Sequence variants of a nanobody against an Aggregatibacter actinomycetemcomitans Lrp/AsnC family transcriptional regulator

Target sequence: VRFIQVFADSIIPNFYVVYFLYWKDQHALHPKKLNCNLLVYVQGTFFEEDPELKERFIFEVKLIPQITECHLMAGSYDFILKMWVSDLEEFNSIKNKYLTKDIGIKTLKSEVSLKTVKSTTELPL

Starting nanobody (VHH, 115 residues): QVQLQESGGGLVQAGGSLRLSCAASGSDISKRYITWYRQAPGKQREWVATMYKSGRKTYASSVEGRFTLSRDNAKNTVYLQMNSLKPEDTAVYYCNLFKREKHYWGQGTQVTVSS

Here is the predicted structure of the unmutated complex.
């Protein structure tokens, strides 16, 4: 029931609330810190095939505003992220703090976009 | 209701050892990912180690080789054996369980390593 879900969040120890707010404060979530000069694509793998591991990963990724797309993939890697950051220092900070083994990530490969040649949301006919 | 309780913290000399416990109720730890975090005053919370439901164990590089996870499914408890402790390991240690899009935290246990 919805009350139980909200109540469980409310009775989570203060440290969970502090952890969530602390995490938000550390991400420079203010709009002026989201100077989007650099586009980085990140692909990676998980340690194990497990629905709850993926659920945790999805939950955490949704909290990172610099990640504008995330897809779970079939093939040689398990996910791909599209990230907009101000510079490589911001990218490394996010990667080192949040894209880590604690959310199940085994490997990461990062590629900086040199030039956007085409970008559209229109589907082909 | 899922509840976690940490114990085993204390004051210890550098080079010493402590064993932390995370006892769970309301959830079977053998089916969950149990994670240890730590937080020193004025610092960001830091990931320490994760016990996977498969039995896989992963560690932050700062503690690998010194800290060891184990679990006792009959007692529904995960242990963190901390050896060769350093002053840098001083922090409140928390265990965490993620279930159904929600984190469950214990109250924490203080570890203080004196030089």
């Amino acid at each position: 029931v919805r009350f139980i879900q909200v109540f469980a969040d409310s009775i989570i120890p203060n440290f969970y609330v502090v952890y969530f707010l602390y995490w938000k404060d550390q991400h420079a979530l203010h709009p002026k810190k989201l100077n989007c000069n650099l586009l980085v694509y990140v692909q990676g793998t998980f340690f194990e095939e497990d629905p709850e591991l993926k659920e945790r990963f999805i939950f955490e990724v949704k909290l990172i505003p610099q990640i504008t797309e995330c897809h779970l993939m079939a093939g040689s890697y398990d996910f791909i992220l599209k990230m907009w950051v101000s510079d490589l220092e911001e990218f490394n900070s996010i990667k080192n703090k949040y894209l880590t083994k604690d959310i199940g990530i085994k490997t990461l490969k990062s590629e900086v976009s040199l030039k956007t040649v085409k970008s559209t949301t229109e589907l082909p006919l | 209701q899922v509840q976690l309780q940490e114990s085993g913290g204390g004051l210890v000399q550098a080079g010493g050892s402590l064993r932390l416990s995370c006892a769970a109720s309301g959830s079977d730890i053998s089916k969950r990912y149990i994670t240890w975090y730590r937080q020193a005053p004025g610092k960001q919370r830091e990931w320490v180690a994760t016990m996977y439901k498969s039995g896989r164990k992963t560690y932050a590089s700062s503690v690998e080789g010194r800290f060891t996870l184990s679990r006792d499914n009959a007692k529904n408890t995960v242990y963190l054996q901390m050896n060769s402790l350093k002053p840098e390991d001083t922090a409140v240690y928390y265990c965490n369980l993620f279930k159904r899009e929600k984190h469950y935290w214990g109250q924490g246990t203080q570890v203080t390593v004196s030089s």

The target site comprises a loop bearing F47, E48 and D50, a helix presenting E52, L53, E55, R56, F59 and E60, and a patch formed by K97, K101 and D102. The nanobody's CDR2 meets the loop, CDR1 the start of the helix and CDR3 the rest, while framework residues cover the patch. Numbering is sequential along each chain and follows no antibody scheme. All structures and binding effects are computed, and none is measured. Each variant mutates the nanobody and is compared with the parent sequence, the best design up to that point.

The first variant, K102R, changes a CDR3 lysine that has no persistent contact with the target. The mutation is predicted to be tolerated, without benefit, and is not retained. Although the pose shifts, the arginine also finds no lasting partner, which may explain why the exchange matters little.

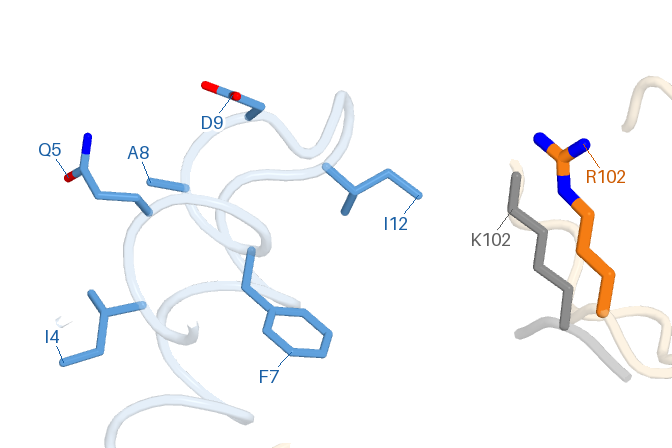
Binder mutation K102R with target I4, Q5, F7, A8, D9 and I12, showing the old side chain in gray, the new one in orange and target residues in blue. The close-ups each come from a single predicted structure, whose polar contacts are dashed; the text counts only contacts that most of the models share.

Y33Q replaces a CDR1 tyrosine that hydrogen bonds to target D50 and lies against E52 and L53. It is predicted to destabilize the complex. The nanobody adopts a different pose, with the glutamine against target R56 and F59. A flexible polar amide may be poorly suited to the original location beside target L53.

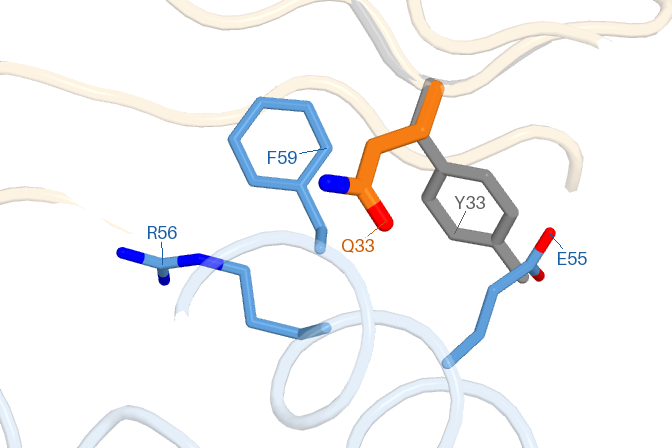
Y33Q with target E55, R56 and F59, the old binder superimposed on the new pose.

F98L and H103N are introduced together in CDR3. The phenylalanine rests on target E55, R56 and F59, while the histidine contacts target R56 and hydrogen bonds to E60. The pair is predicted to be severely damaging. No reliable binding pose emerges. Flat rings may be needed to cover this helix, but neither mutation can be blamed individually.

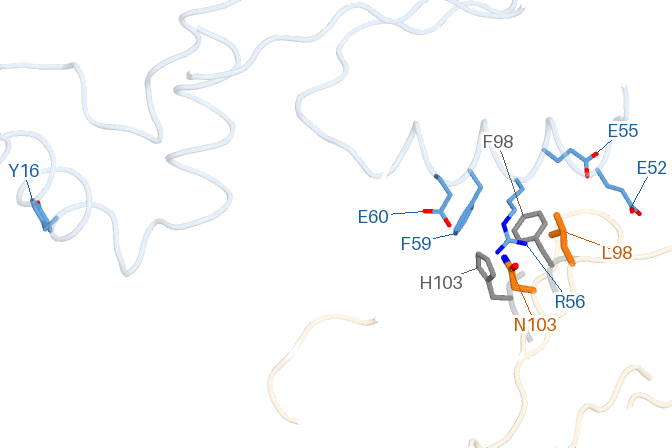
F98L and H103N with target Y16, E52, E55, R56, F59 and E60.

Y104F removes the hydroxyl from a CDR3 tyrosine that does not consistently reach the target. The predicted effect is neutral, and the parent sequence stands. The phenylalanine likewise stays out of the interface, suggesting that the hydroxyl contributes little to it.

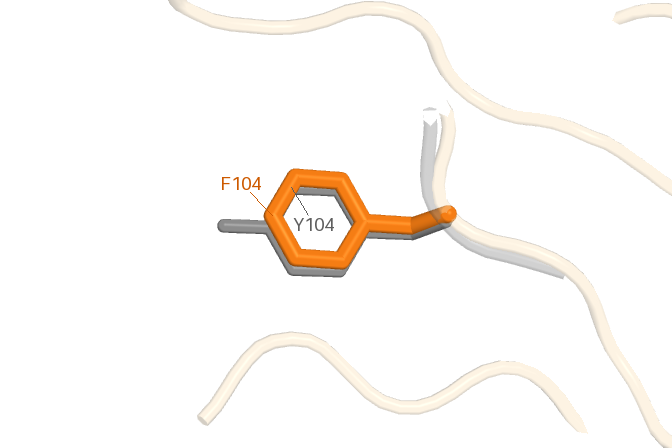
Y104F, with the old binder overlaid on the new pose and no target residue near enough to draw.

The next variant combines S54T and K102P. The CDR2 serine hydrogen bonds to target E48, whereas the lysine has no regular partner. Together they are predicted to destabilize the complex greatly. The nanobody can no longer be placed with confidence. Proline could distort the CDR3 backbone, or the branched threonine could crowd CDR2; the variant does not distinguish these possibilities.

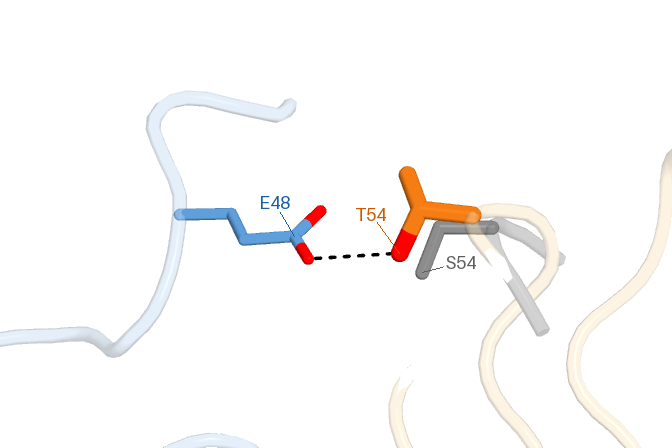
S54T with target E48.

S54F alters the same serine, the partner of target E48, on its own. This mutation is predicted to be damaging. The ring only grazes target E48 and D50, although binder R32 gains packing against target E52. A small hydrogen bond donor probably suits this acidic loop better than a bulky nonpolar group.

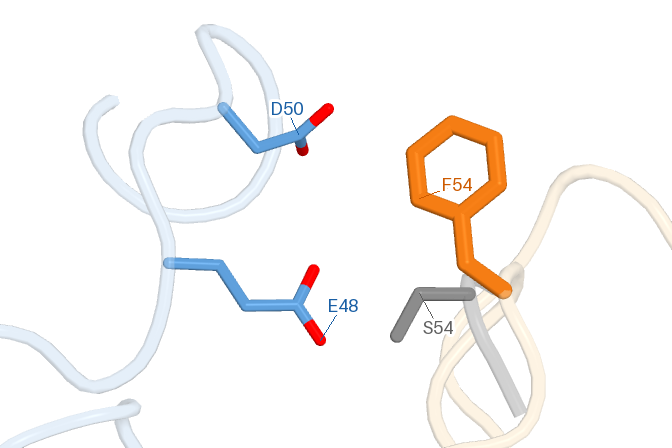
S54F with target E48 and D50.

Y33A truncates the tyrosine that contacts target D50, E52 and L53. The truncation is predicted to be tolerated but is not adopted. Alanine makes no lasting contact; binder K53 and R56 gain packing against target D50 and E48, respectively, and binder Q44 leaves target K97. The tyrosine thus appears dispensable, perhaps because CDR2 compensates.

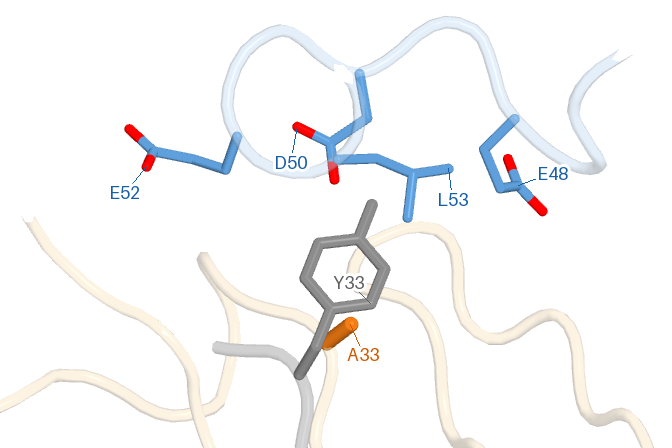
Y33A with target E48, D50, E52 and L53.

R100D reverses the charge of a CDR3 residue in marginal contact with target E55. It is predicted to stabilize the complex and enters the parent sequence. The aspartate is just as marginal a neighbor of that glutamate. Binder R32 gains packing against target E52 and binder Y33 against target R56, while the Y33 hydrogen bond to target D50 and the binder Q44 contact with target K97 disappear. These contacts do not readily explain the gain, and local charge alone would suggest the opposite result.

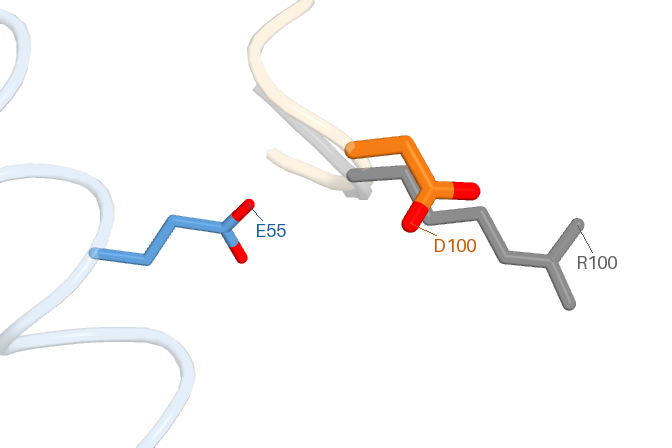
R100D with target E55.

H103Y enlarges the ring that contacts target R56 and hydrogen bonds to E60. Predicted stability is essentially unchanged, so histidine stays. The tyrosine hydrogen bonds to both of those target residues and lies against them and F59, while binder Y33 regains its bond to target D50 but leaves target R56. A richer set of contacts need not mean a better design.

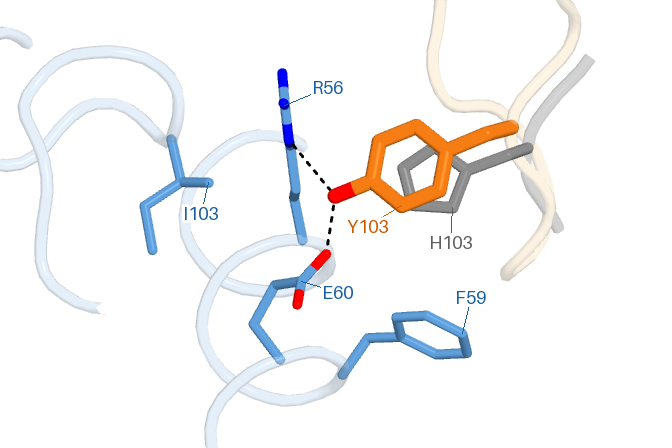
H103Y with target R56, F59, E60 and I103.

K99V replaces a CDR3 lysine that only brushes target E52. Strong destabilization of the complex is predicted. The valine has no consistent target contact, and the nanobody sits in a different pose. So slight an original contact hardly accounts for this, but a long cationic side chain may support the loop's shape or complement the acidic surface nearby.

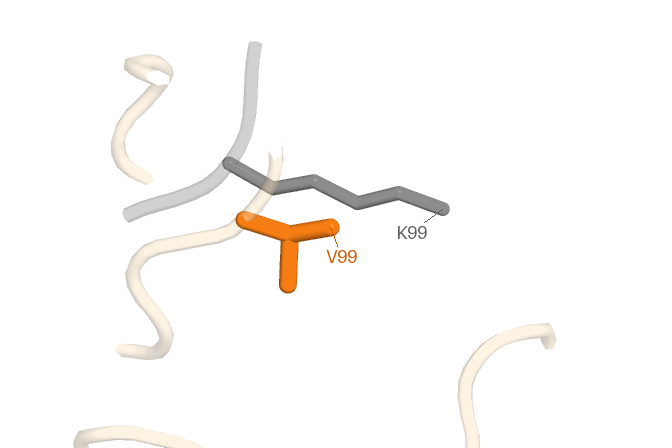
K99V, with the old binder overlaid on the new pose and no target residue near enough to draw.

D100E lengthens the acidic side chain at the edge of target E55. The extension is predicted to be damaging, and aspartate is kept. Glutamate makes the same glancing contact, leaving the cause unclear, although negative charge alone evidently does not determine the preference here.

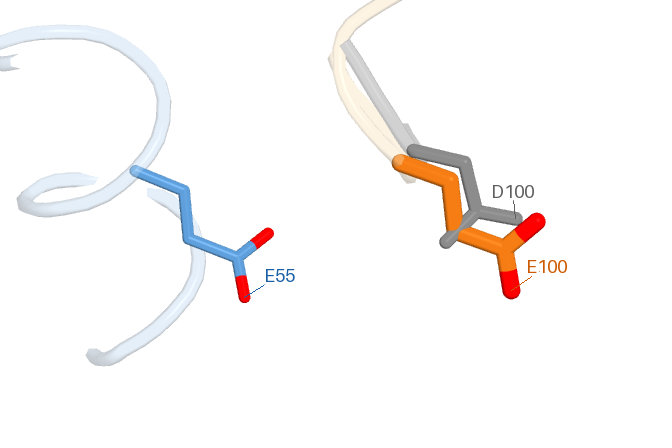
D100E with target E55.

T58V exchanges a hydroxyl for a methyl group in a CDR2 residue that rests on target F47. The change is predicted to be advantageous and is carried forward with R100D. Valine contacts both F47 and K101 of the target, and a fully nonpolar side chain plausibly fits the phenyl ring better. Binder Y33, T35 and Q44 also gain hydrogen bonds to target D50, D102 and K97, respectively, while CDR1 loses some packing on the helix.

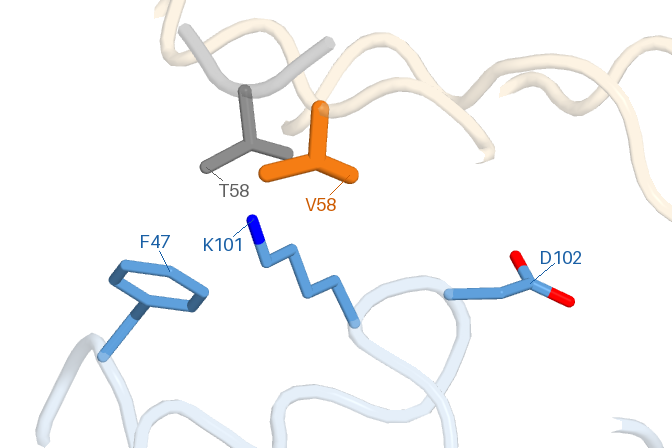
T58V with target F47, K101 and D102.

F98Y adds a hydroxyl to the ring lying on target E55, R56 and F59. It is predicted to be tolerated, leaving the parent sequence as it is. Tyrosine preserves those contacts and adds a hydrogen bond to target E55, while binder H103 loses its packing on target R56. The ring common to both residues is probably what matters.

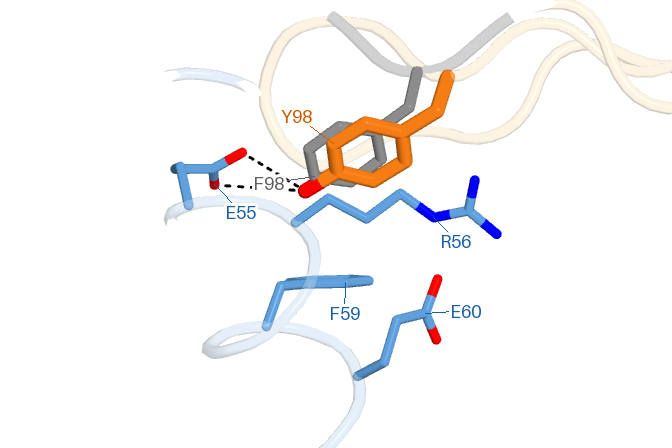
F98Y with target E55, R56, F59 and E60.

Y33I is next paired with K99R. In the parent sequence, the tyrosine hydrogen bonds to target D50 and touches L53, and the lysine has no persistent contact. This combination is predicted to stabilize the complex, and both mutations are retained. Isoleucine lies against target D50, E52 and L53, while arginine skims target E52 and E55. Binder R56 gains a hydrogen bond to the target F47 backbone, although those from binder T35 and Q44 are lost. Compact nonpolar packing and a positive charge near the glutamates may each help, but their effects are not separated.

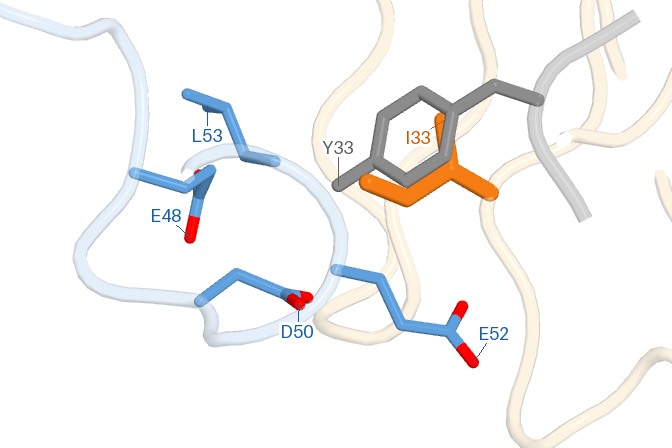
Y33I with target E48, D50, E52 and L53.

I33L and H103R alter the isoleucine on target D50, E52 and L53 and the histidine on target R56 and E60. The prediction is for severe damage to the complex. In a shifted pose, leucine keeps only target L53, and arginine forms a salt bridge with target E60 but approaches the positive target R56. Charge repulsion, reduced CDR1 packing or both may outweigh the new bridge.

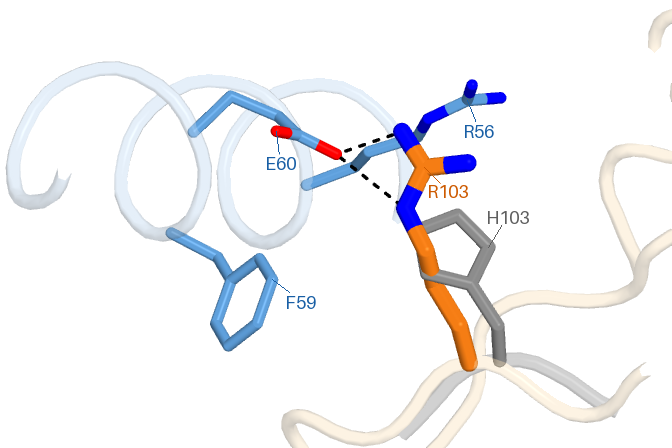
H103R with target R56, F59 and E60.

R99K is combined with E101W. The arginine lightly contacts target E52 and E55; the glutamate rests on target F59 and forms a backbone hydrogen bond with target E55. The variant is predicted to destabilize the complex. Lysine just reaches target E52, tryptophan spreads over target E55, I58 and F59, and the backbone bonds from binder positions 100 and 101 to target E55 are absent. The added bulk may unseat the loop, though losing the arginine could also contribute.

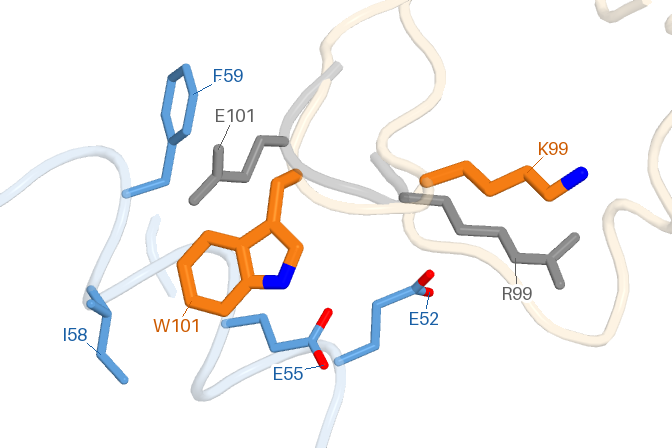
E101W and R99K with target E52, E55, I58 and F59.

H103Y is tested in the current parent sequence, where histidine still contacts target R56 and E60. The mutation is predicted to be neutral and is not kept. Tyrosine hydrogen bonds to both residues and lies against target R56 and F59, but binder D100 and E101 lose their backbone bonds to target E55, possibly offsetting the gain.

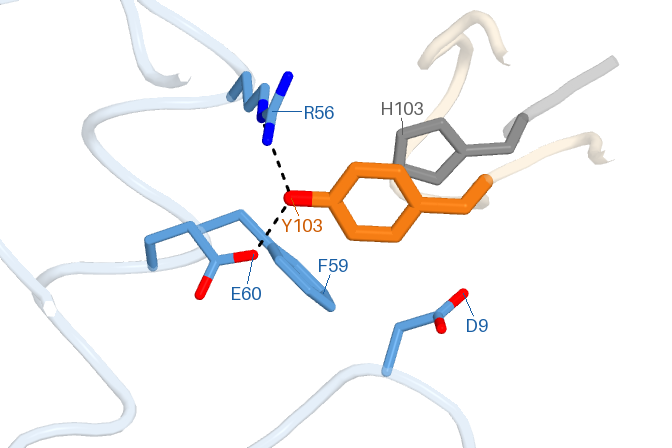
H103Y with target D9, R56, F59 and E60.

The best design carries Y33I, T58V, K99R and R100D. It is predicted to form a far more stable complex than the starting nanobody, with a confidently modelled interface.

Final sequence: QVQLQESGGGLVQAGGSLRLSCAASGSDISKRIITWYRQAPGKQREWVATMYKSGRKVYASSVEGRFTLSRDNAKNTVYLQMNSLKPEDTAVYYCNLFRDEKHYWGQGTQVTVSS

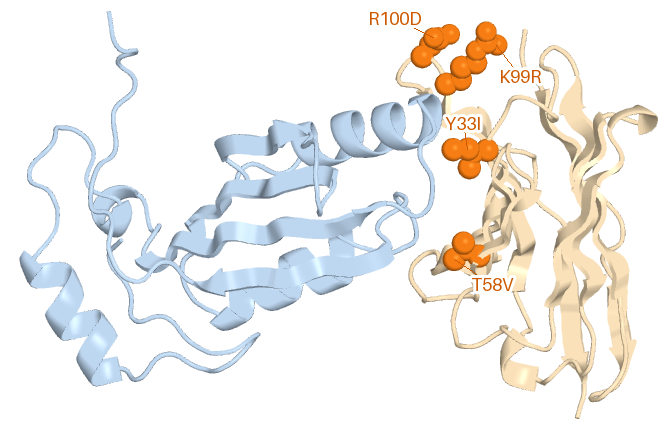
The whole final complex, with the target in pale blue, the binder in pale orange and side chains that differ from the start as orange spheres.

The predictions favor a binder that covers the target helix around R56 and F59 with rings: phenylalanine or tyrosine at position 98, and histidine or tyrosine at 103 to reach target E60. At the target's F47 and E48, they favor nonpolar V58 and the small donor S54, alongside binder Y52 and R56. Those last two were not varied, nor were binder R32, which pairs with target E52, and framework Y37 and W47, which meet target D102. Isoleucine at binder position 33 is favored together with arginine at 99, and aspartate is preferred at 100, in a loop whose backbone bonds to target E55.

The changes to avoid are glutamine at 33, phenylalanine at 54, valine at 99 and glutamate at 100, as well as the pairs F98L with H103N, S54T with K102P, I33L with H103R, and R99K with E101W. Overall, the predictions favor well-matched packing over additional hydrogen bonds alone, and they are sensitive to CDR3 positions 99 and 100 even though those side chains scarcely meet the target.